# A nanobody against a phosphopantetheine-binding protein

Let's begin with the surface our nanobody covers on its target, a phosphopantetheine-binding protein. It is a largely helical face, where hydrophobic side chains sit among aspartates, with a short strand running alongside.

Here is the target: MDDAVLTAIRGSVLVVLPEVDPDRVTEDVSLTDLGANSIDRVDVVTMTMDELGISLSVTDFADVSDIGSLARLLRRHTP

And here is the starting nanobody: QVQLQESGGGLVQAGGSLRLSCAASGNTFSIVVMGWYRQAPGKEREFVAAIGRGGGSFYADSVKGRFTISRDNAKNTVYLQMNSLKPEDTAVYYCASNFGKYWGQGTQVTVSS

Backbone model:
């Protein structure tokens, strides 16, 4: 069962990359693995943070390598 | 089906400020994220800032603390307030939406030392 953060990430991914099979959106894949270019990644992150009510900068994502690590980062910053 | 028009660029001395605007028209219901990118001569286009419908924002480290992105949903307009400008901020600034599908024509920002 996905928590609110993972749910927001999955939803944003499917809006930005509508051709992606939802079953491929798992914690061990990266946005690049799913076909996201650099603009797509900005948009996924921005949509997700907007939904969760947080604001971050690019350096905050330095250790993000997949959806799982993205979710862990965003959970630390979710009020 | 979405048109983006930038404005507010110009020449400014280092330490100064400018405010860029990006007005969206057409099928604006489809716009979820709007953002600013910039391209200096001889360089690749780079991300500056982006904002969602609810005001959540995301910044490149090089501009964090100096630039502020904001959005007026009633006017379908996004703003970039640029403070403490440096010569390295010199570039053409482009507004973009819908995952890079729609781009403005760009507005030149030149920061003199």
């Amino acid at each position: 069962m996905d928590d609110a953060v993972l749910t927001a990430i999955r939803g944003s991914v499917l809006v930005v990359l509508p051709e992606v099979d939802p079953d491929r959106v798992t914690e061990d894949v990266s946005l690049t693995d799913l076909g996201a270019n650099s603009i797509d990644r900005v948009d996924v992150v921005t949509m997700t943070m907007d939904e969760l009510g947080i604001s971050l900068s690019v350096t905050d994502f330095a250790d993000v390598s997949d959806i799982g690590s993205l979710a862990r980062l965003l959970r630390r910053h979710t009020p | 089906q979405v048109q983006l028009q930038e404005s507010g660029g110009g020449l400014v001395q280092a330490g100064g400020s400018l405010r860029l605007s990006c007005a969206a028209s057409g099928n604006t219901f489809s716009i979820v994220v709007m953002g600013w990118y910039r391209q200096a001569p001889g360089k690749e286009r780079e991300f500056v800032a982006a904002i969602g419908r609810g005001g959540g924002s995301f910044y490149a480290d090089s501009v964090k603390g100096r630039f502020t992105i904001s959005r007026d949903n009633a006017k379908n307009t996004v703003y970039l307030q640029m403070n403490s400008l440096k010569p390295e901020d010199t570039a053409v600034y482009y507004c973009a939406s819908n995952f890079g599908k729609y781009w403005g024509q760009g507005t030149q920002v030149t920061v003199s030392s």

Numbering is sequential along each chain and follows no antibody scheme. Every structure, gain, loss and tie you will meet is computed, and none is measured. Each variant is compared with the parent sequence, meaning the best design so far. The changes are always in the nanobody, and the residues they touch belong to the target.

## Phe58His

We start in CDR2, where Phe58 rests against the target's Val42, Val45, Met49, Leu56, Ser57, Val58 and Phe61. Histidine here is predicted to be severely damaging. The variant cannot be placed reliably, so we have no new contacts to read, but a polar ring probably suits this greasy pocket poorly.

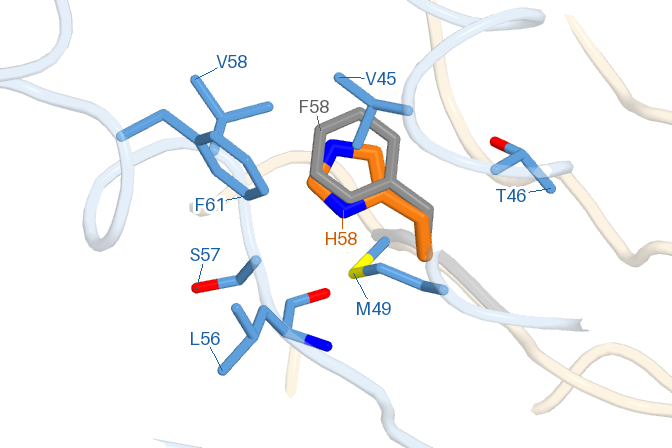
Phe58His, overlaid on the parent's pose near Met49, Val58 and Phe61, with the old side chain gray, the new one orange and target residues blue. Dashes in these pictures mark polar contacts in a single prediction; the text follows the consensus of the predictions, so the two can differ.

## Gly54Ala and Phe58Lys

Now lysine goes into that pocket, while alanine replaces Gly54, whose backbone hydrogen-bonds to Asp50. The pair ranks far lower, with no dependable binding arrangement. Burying a charge is the natural suspect, although we cannot separate the two changes.

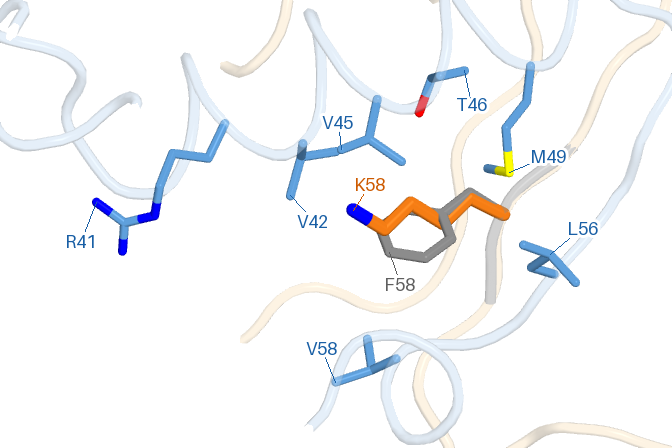
Phe58Lys, overlaid on the parent's pose near Val42, Val45 and Met49.

## Val33Thr and Phe99Tyr

Val33 in CDR1 touches Asp43, Thr46 and Met47. Phe99 in CDR3 touches Val15, Val16 and Asp43, and its backbone hydrogen-bonds to that aspartate. With threonine and tyrosine in their places, the variant scores below the parent sequence, and its position is uncertain. Each change brings a hydroxyl toward nonpolar surface, so either could be responsible.

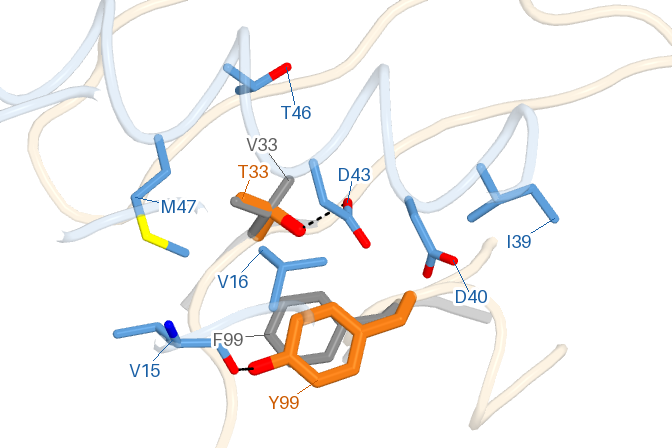
Val33Thr and Phe99Tyr, with Val15, Val16, Asp43, Thr46 and Met47.

## Ser57Asn

The nanobody's Ser57, in CDR2, hydrogen-bonds to Ser55 through both backbone and side chain. With asparagine, the variant is predicted to bind more weakly. No trustworthy pose emerges, but perhaps the longer amide cannot reproduce serine's close-range bond.

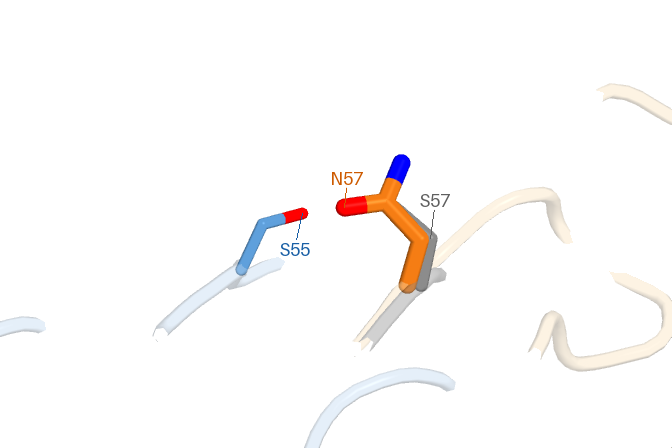
Ser57Asn beside the target's Ser55.

## Val32Leu

Over in CDR1, Val32 leans on Met47. Leucine is predicted to be tolerated, with no clear gain, so we keep valine. The Met47 contact persists, and the nanobody's Ser57 adds a backbone bond to Leu56. Either aliphatic side chain seems to serve.

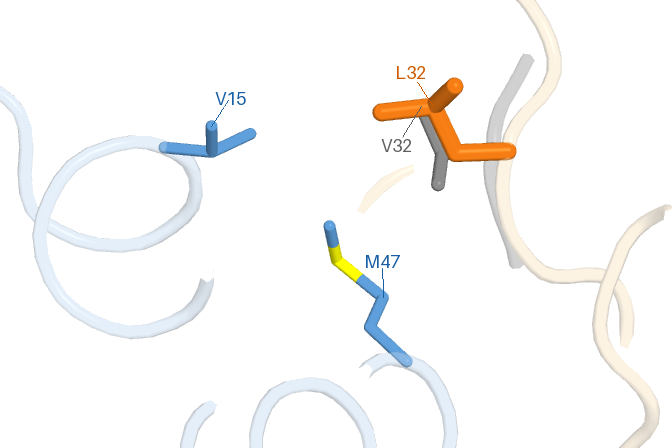
Val32Leu, with Val15 and Met47.

## Phe58Leu

Back in the pocket around Val42, Met49 and Phe61, we exchange Phe58 for leucine. This is predicted to be advantageous, and it becomes the parent sequence. Leucine gives up Val45 and Leu56 but keeps the other contacts, while the nanobody's Ser57 gains a backbone bond to Leu56. A smaller hydrophobic group may let the two backbones settle together.

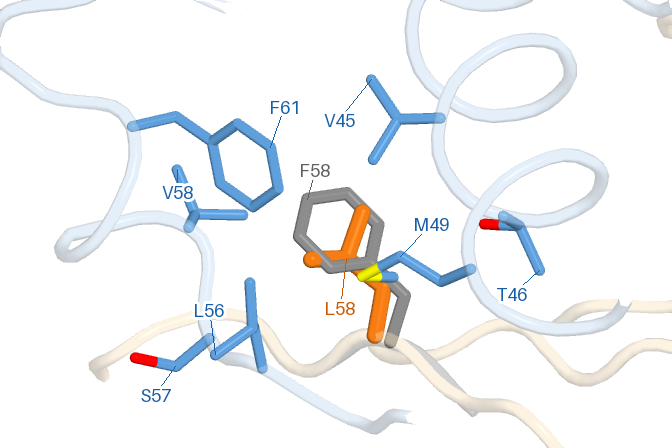
Phe58Leu among Met49, Leu56, Ser57, Val58 and Phe61.

## Gly56Asp

Gly56 belongs to a CDR2 stretch whose backbone hydrogen-bonds to Asp50. Put aspartate there, and the variant scores far below the parent sequence. Its placement is unresolved. The new carboxylate may repel Asp50, or the turn may need glycine's flexibility.

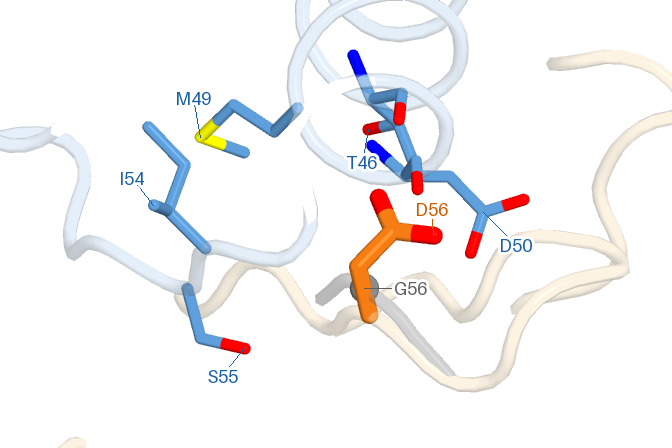
Gly56Asp, overlaid on the parent's pose near Met49, Asp50 and Ser55.

## Val33Leu and Gly54Tyr

Here leucine replaces Val33, which lies against Asp43, Thr46 and Met47, and tyrosine replaces Gly54, a backbone partner of Asp50. The variant ranks higher, and we carry both changes forward. Leu33 keeps the same neighbors, while Tyr54 retains the backbone bond and also rests against Asp50. Fuller surface coverage could explain the gain, but neither change can claim it alone.

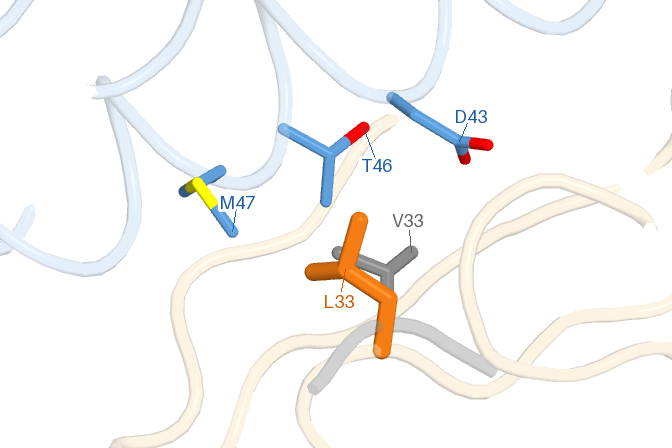
Val33Leu, with Asp43, Thr46 and Met47.

## Tyr59Asp

Tyr59 in CDR2 pairs its backbone with those of the target's Leu56 and Val58. With aspartate instead, the nanobody is predicted to bind more tightly, giving us a new parent sequence. The pairing survives, and Asp59 adds a hydrogen bond to the target's Ser57. A short acceptor seems well matched to that serine.

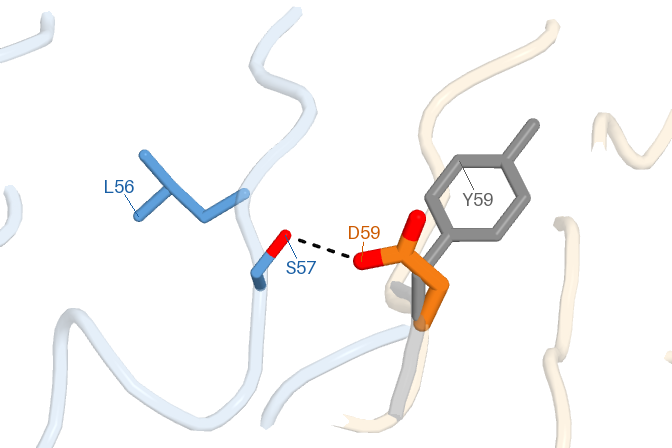
Tyr59Asp beside the target's Leu56 and Ser57.

## Leu33Tyr

What about tyrosine in place of Leu33, over Asp43, Thr46 and Met47? The change is predicted to be very damaging. Tyr33 touches and hydrogen-bonds to Asp43 but loses Thr46 and Met47, and the nanobody's Leu58 slips off Val42. The ring is probably too bulky to sit as leucine does.

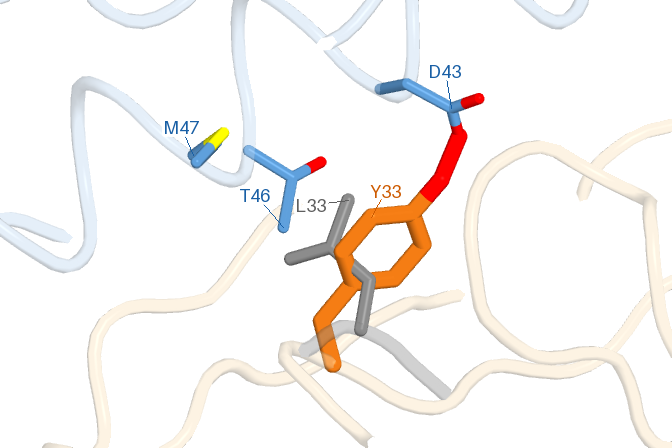
Leu33Tyr, with Asp43, Thr46 and Met47.

## Leu58Val

Leu58 reaches the target's Val42, Met49, Ser57, Val58 and Phe61. Shorten it to valine, and the variant ranks much lower. The new side chain meets only Thr46 and Met49, and the nanobody's Val32 loses Met47. Valine is hydrophobic, but apparently too short to fill the pocket.

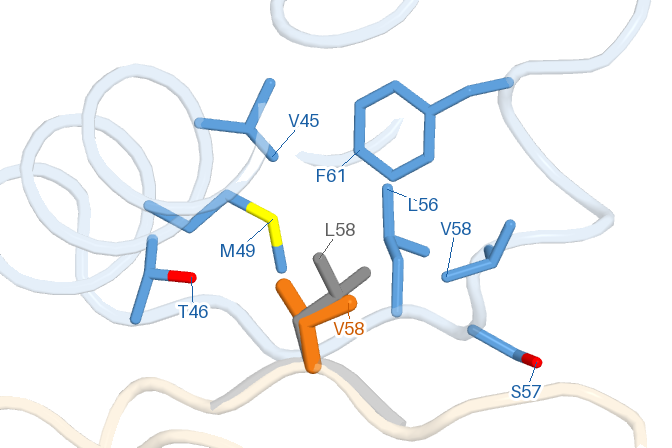
Leu58Val among Thr46, Met49, Val58 and Phe61.

## Asp59Gly

Next, glycine replaces Asp59, which bonds to the target's Ser57 and pairs with Leu56 and Val58. This variant scores below the parent sequence. Gly59 maintains the pairing and reaches Ser57 through its backbone. The likely costs are the missing side-chain bond and a floppier strand.

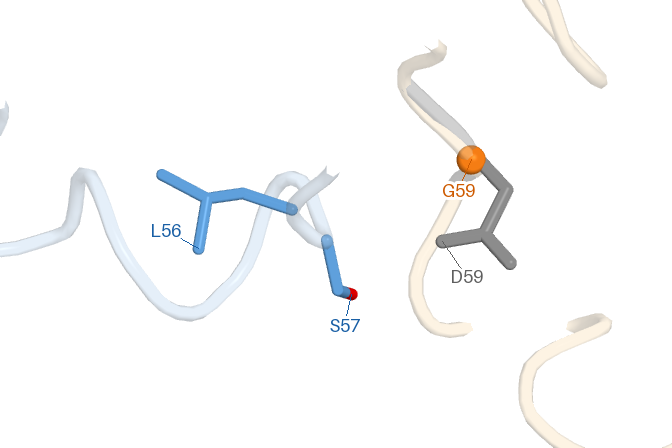
Asp59Gly beside the target's Leu56 and Ser57.

## Gly55Lys and Leu58Tyr

Lysine now replaces Gly55, another backbone partner of Asp50, and tyrosine replaces Leu58 in the hydrophobic pocket. Predicted binding is far weaker. Yet Lys55 keeps the backbone bond, and Tyr58 keeps leucine's contacts while adding Val45, so the contacts do not explain the result. A buried hydroxyl or a strained turn might.

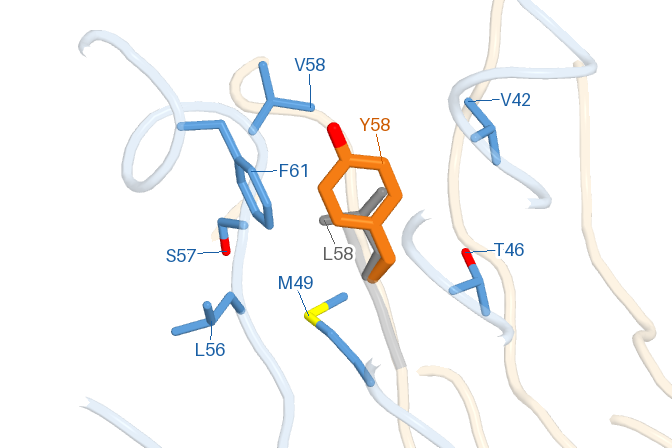
Leu58Tyr among Val42, Met49, Val58 and Phe61.

## Phe99Ser

In the parent sequence, Phe99 covers Val15, Val16, Asp43 and Met47. Serine ranks about level with it, and phenylalanine stays. Ser99 keeps the backbone bond to Asp43 and adds side-chain hydrogen bonds to Asp40 and Asp43, while the nanobody's Leu58 loses Val42. Polar bonds appear to compensate for the lost hydrophobic contact.

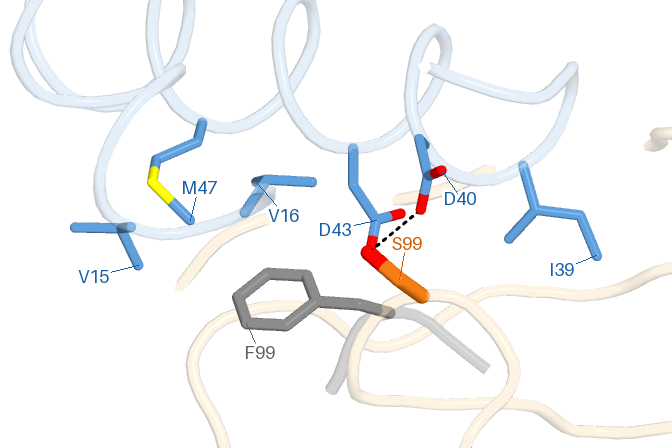
Phe99Ser, with Val15, Val16, Asp40, Asp43 and Met47.

## Leu33Lys

Leu33 touches the acidic Asp43 as well as Thr46 and Met47, and this time it becomes lysine. The variant scores well below the parent sequence, by a wide margin. Lys33 forms a salt bridge with Asp43 and keeps Thr46, but abandons Met47. Elsewhere in the nanobody, Asp59 gains a backbone bond to Ser57 and Leu58 loses Val42. The charge pair probably cannot repay stripping water from lysine and giving up the methionine.

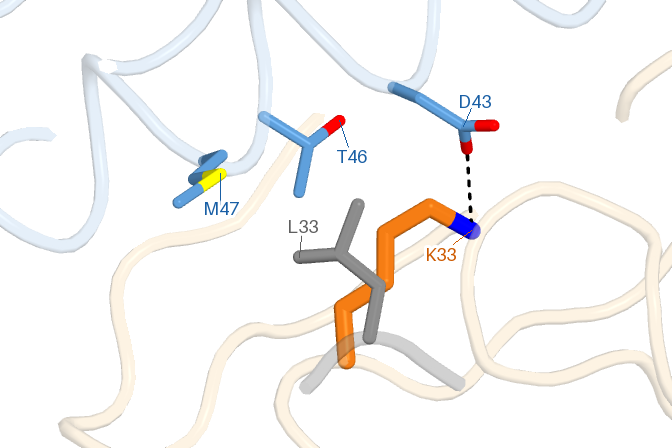
Leu33Lys, with Asp43, Thr46 and Met47.

## Arg53Tyr

Arg53 in CDR2 holds Asp50 through its backbone. Tyrosine is predicted to be tolerated without real benefit, so arginine remains. The same bond forms, suggesting that the main chain does the work here.

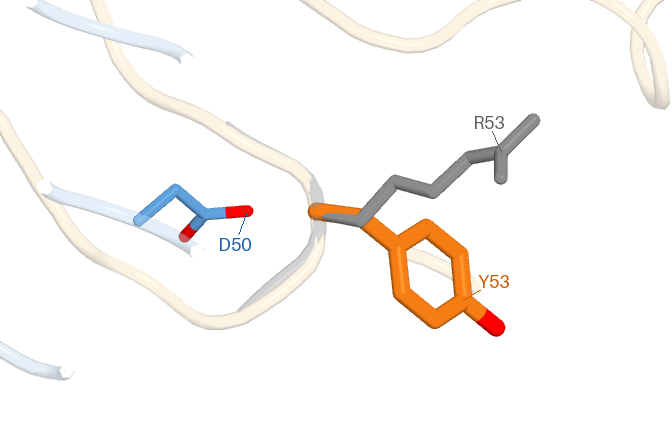
Arg53Tyr beside Asp50.

## Leu58Lys

Now lysine alone replaces Leu58, among Val42, Met49 and Phe61. The change is predicted to be severely damaging, and we keep leucine. No reliable complex emerges, consistent with the cost of putting a charge in a nonpolar pocket.

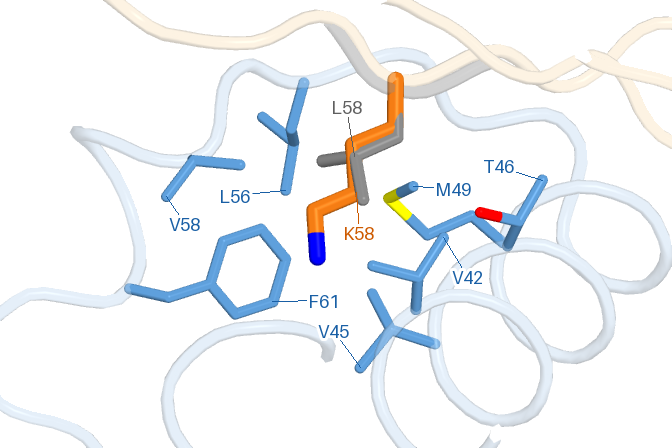
Leu58Lys, overlaid on the parent's pose near Val42, Met49 and Phe61.

## What this target wants

The best design carries Val33Leu, Gly54Tyr, Phe58Leu and Tyr59Asp. It ranks far higher than the start, and its interface is modelled with confidence.

Here is its sequence: QVQLQESGGGLVQAGGSLRLSCAASGNTFSIVLMGWYRQAPGKEREFVAAIGRYGGSLDADSVKGRFTISRDNAKNTVYLQMNSLKPEDTAVYYCASNFGKYWGQGTQVTVSS

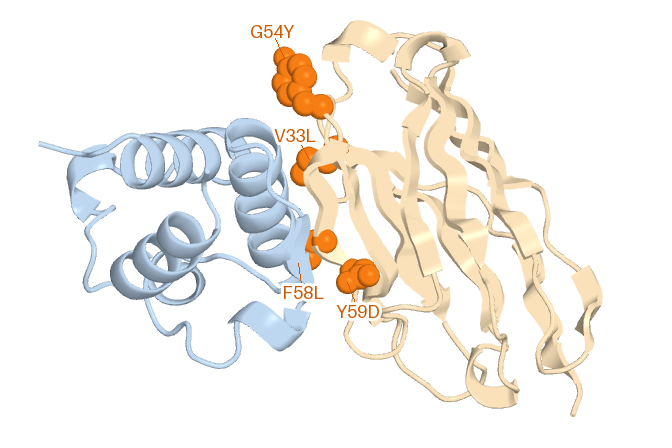
The final complex, with the target pale blue, the nanobody pale orange and the side chains that differ from the start as orange spheres.

So what do the predictions favor? At nanobody position 58, they favor a nonpolar side chain that fills the pocket, with leucine ahead of phenylalanine. At position 33, they favor an aliphatic residue spanning Thr46 and Met47. Along the target's strand, they favor backbone pairing, supported by the nanobody's Ser57 and Asp59.

Nanobody positions 53 to 56 grip Asp50 through their backbone. Tyrosine fits at 53 and 54, while glycine remains the safer choice at 55 and 56. Position 32 accepts valine or leucine, and 99 accepts phenylalanine or serine. The framework's Tyr37, Phe47, Asp61, Lys64 and Trp103, along with Ala50 in CDR2, also touch the target but go untested.

The predictions argue against polar, charged or undersized residues at 58, an acid at 56, asparagine at 57 and glycine at 59. They also discourage tyrosine or lysine at 33, where a new bond to Asp43 comes at the expense of Met47.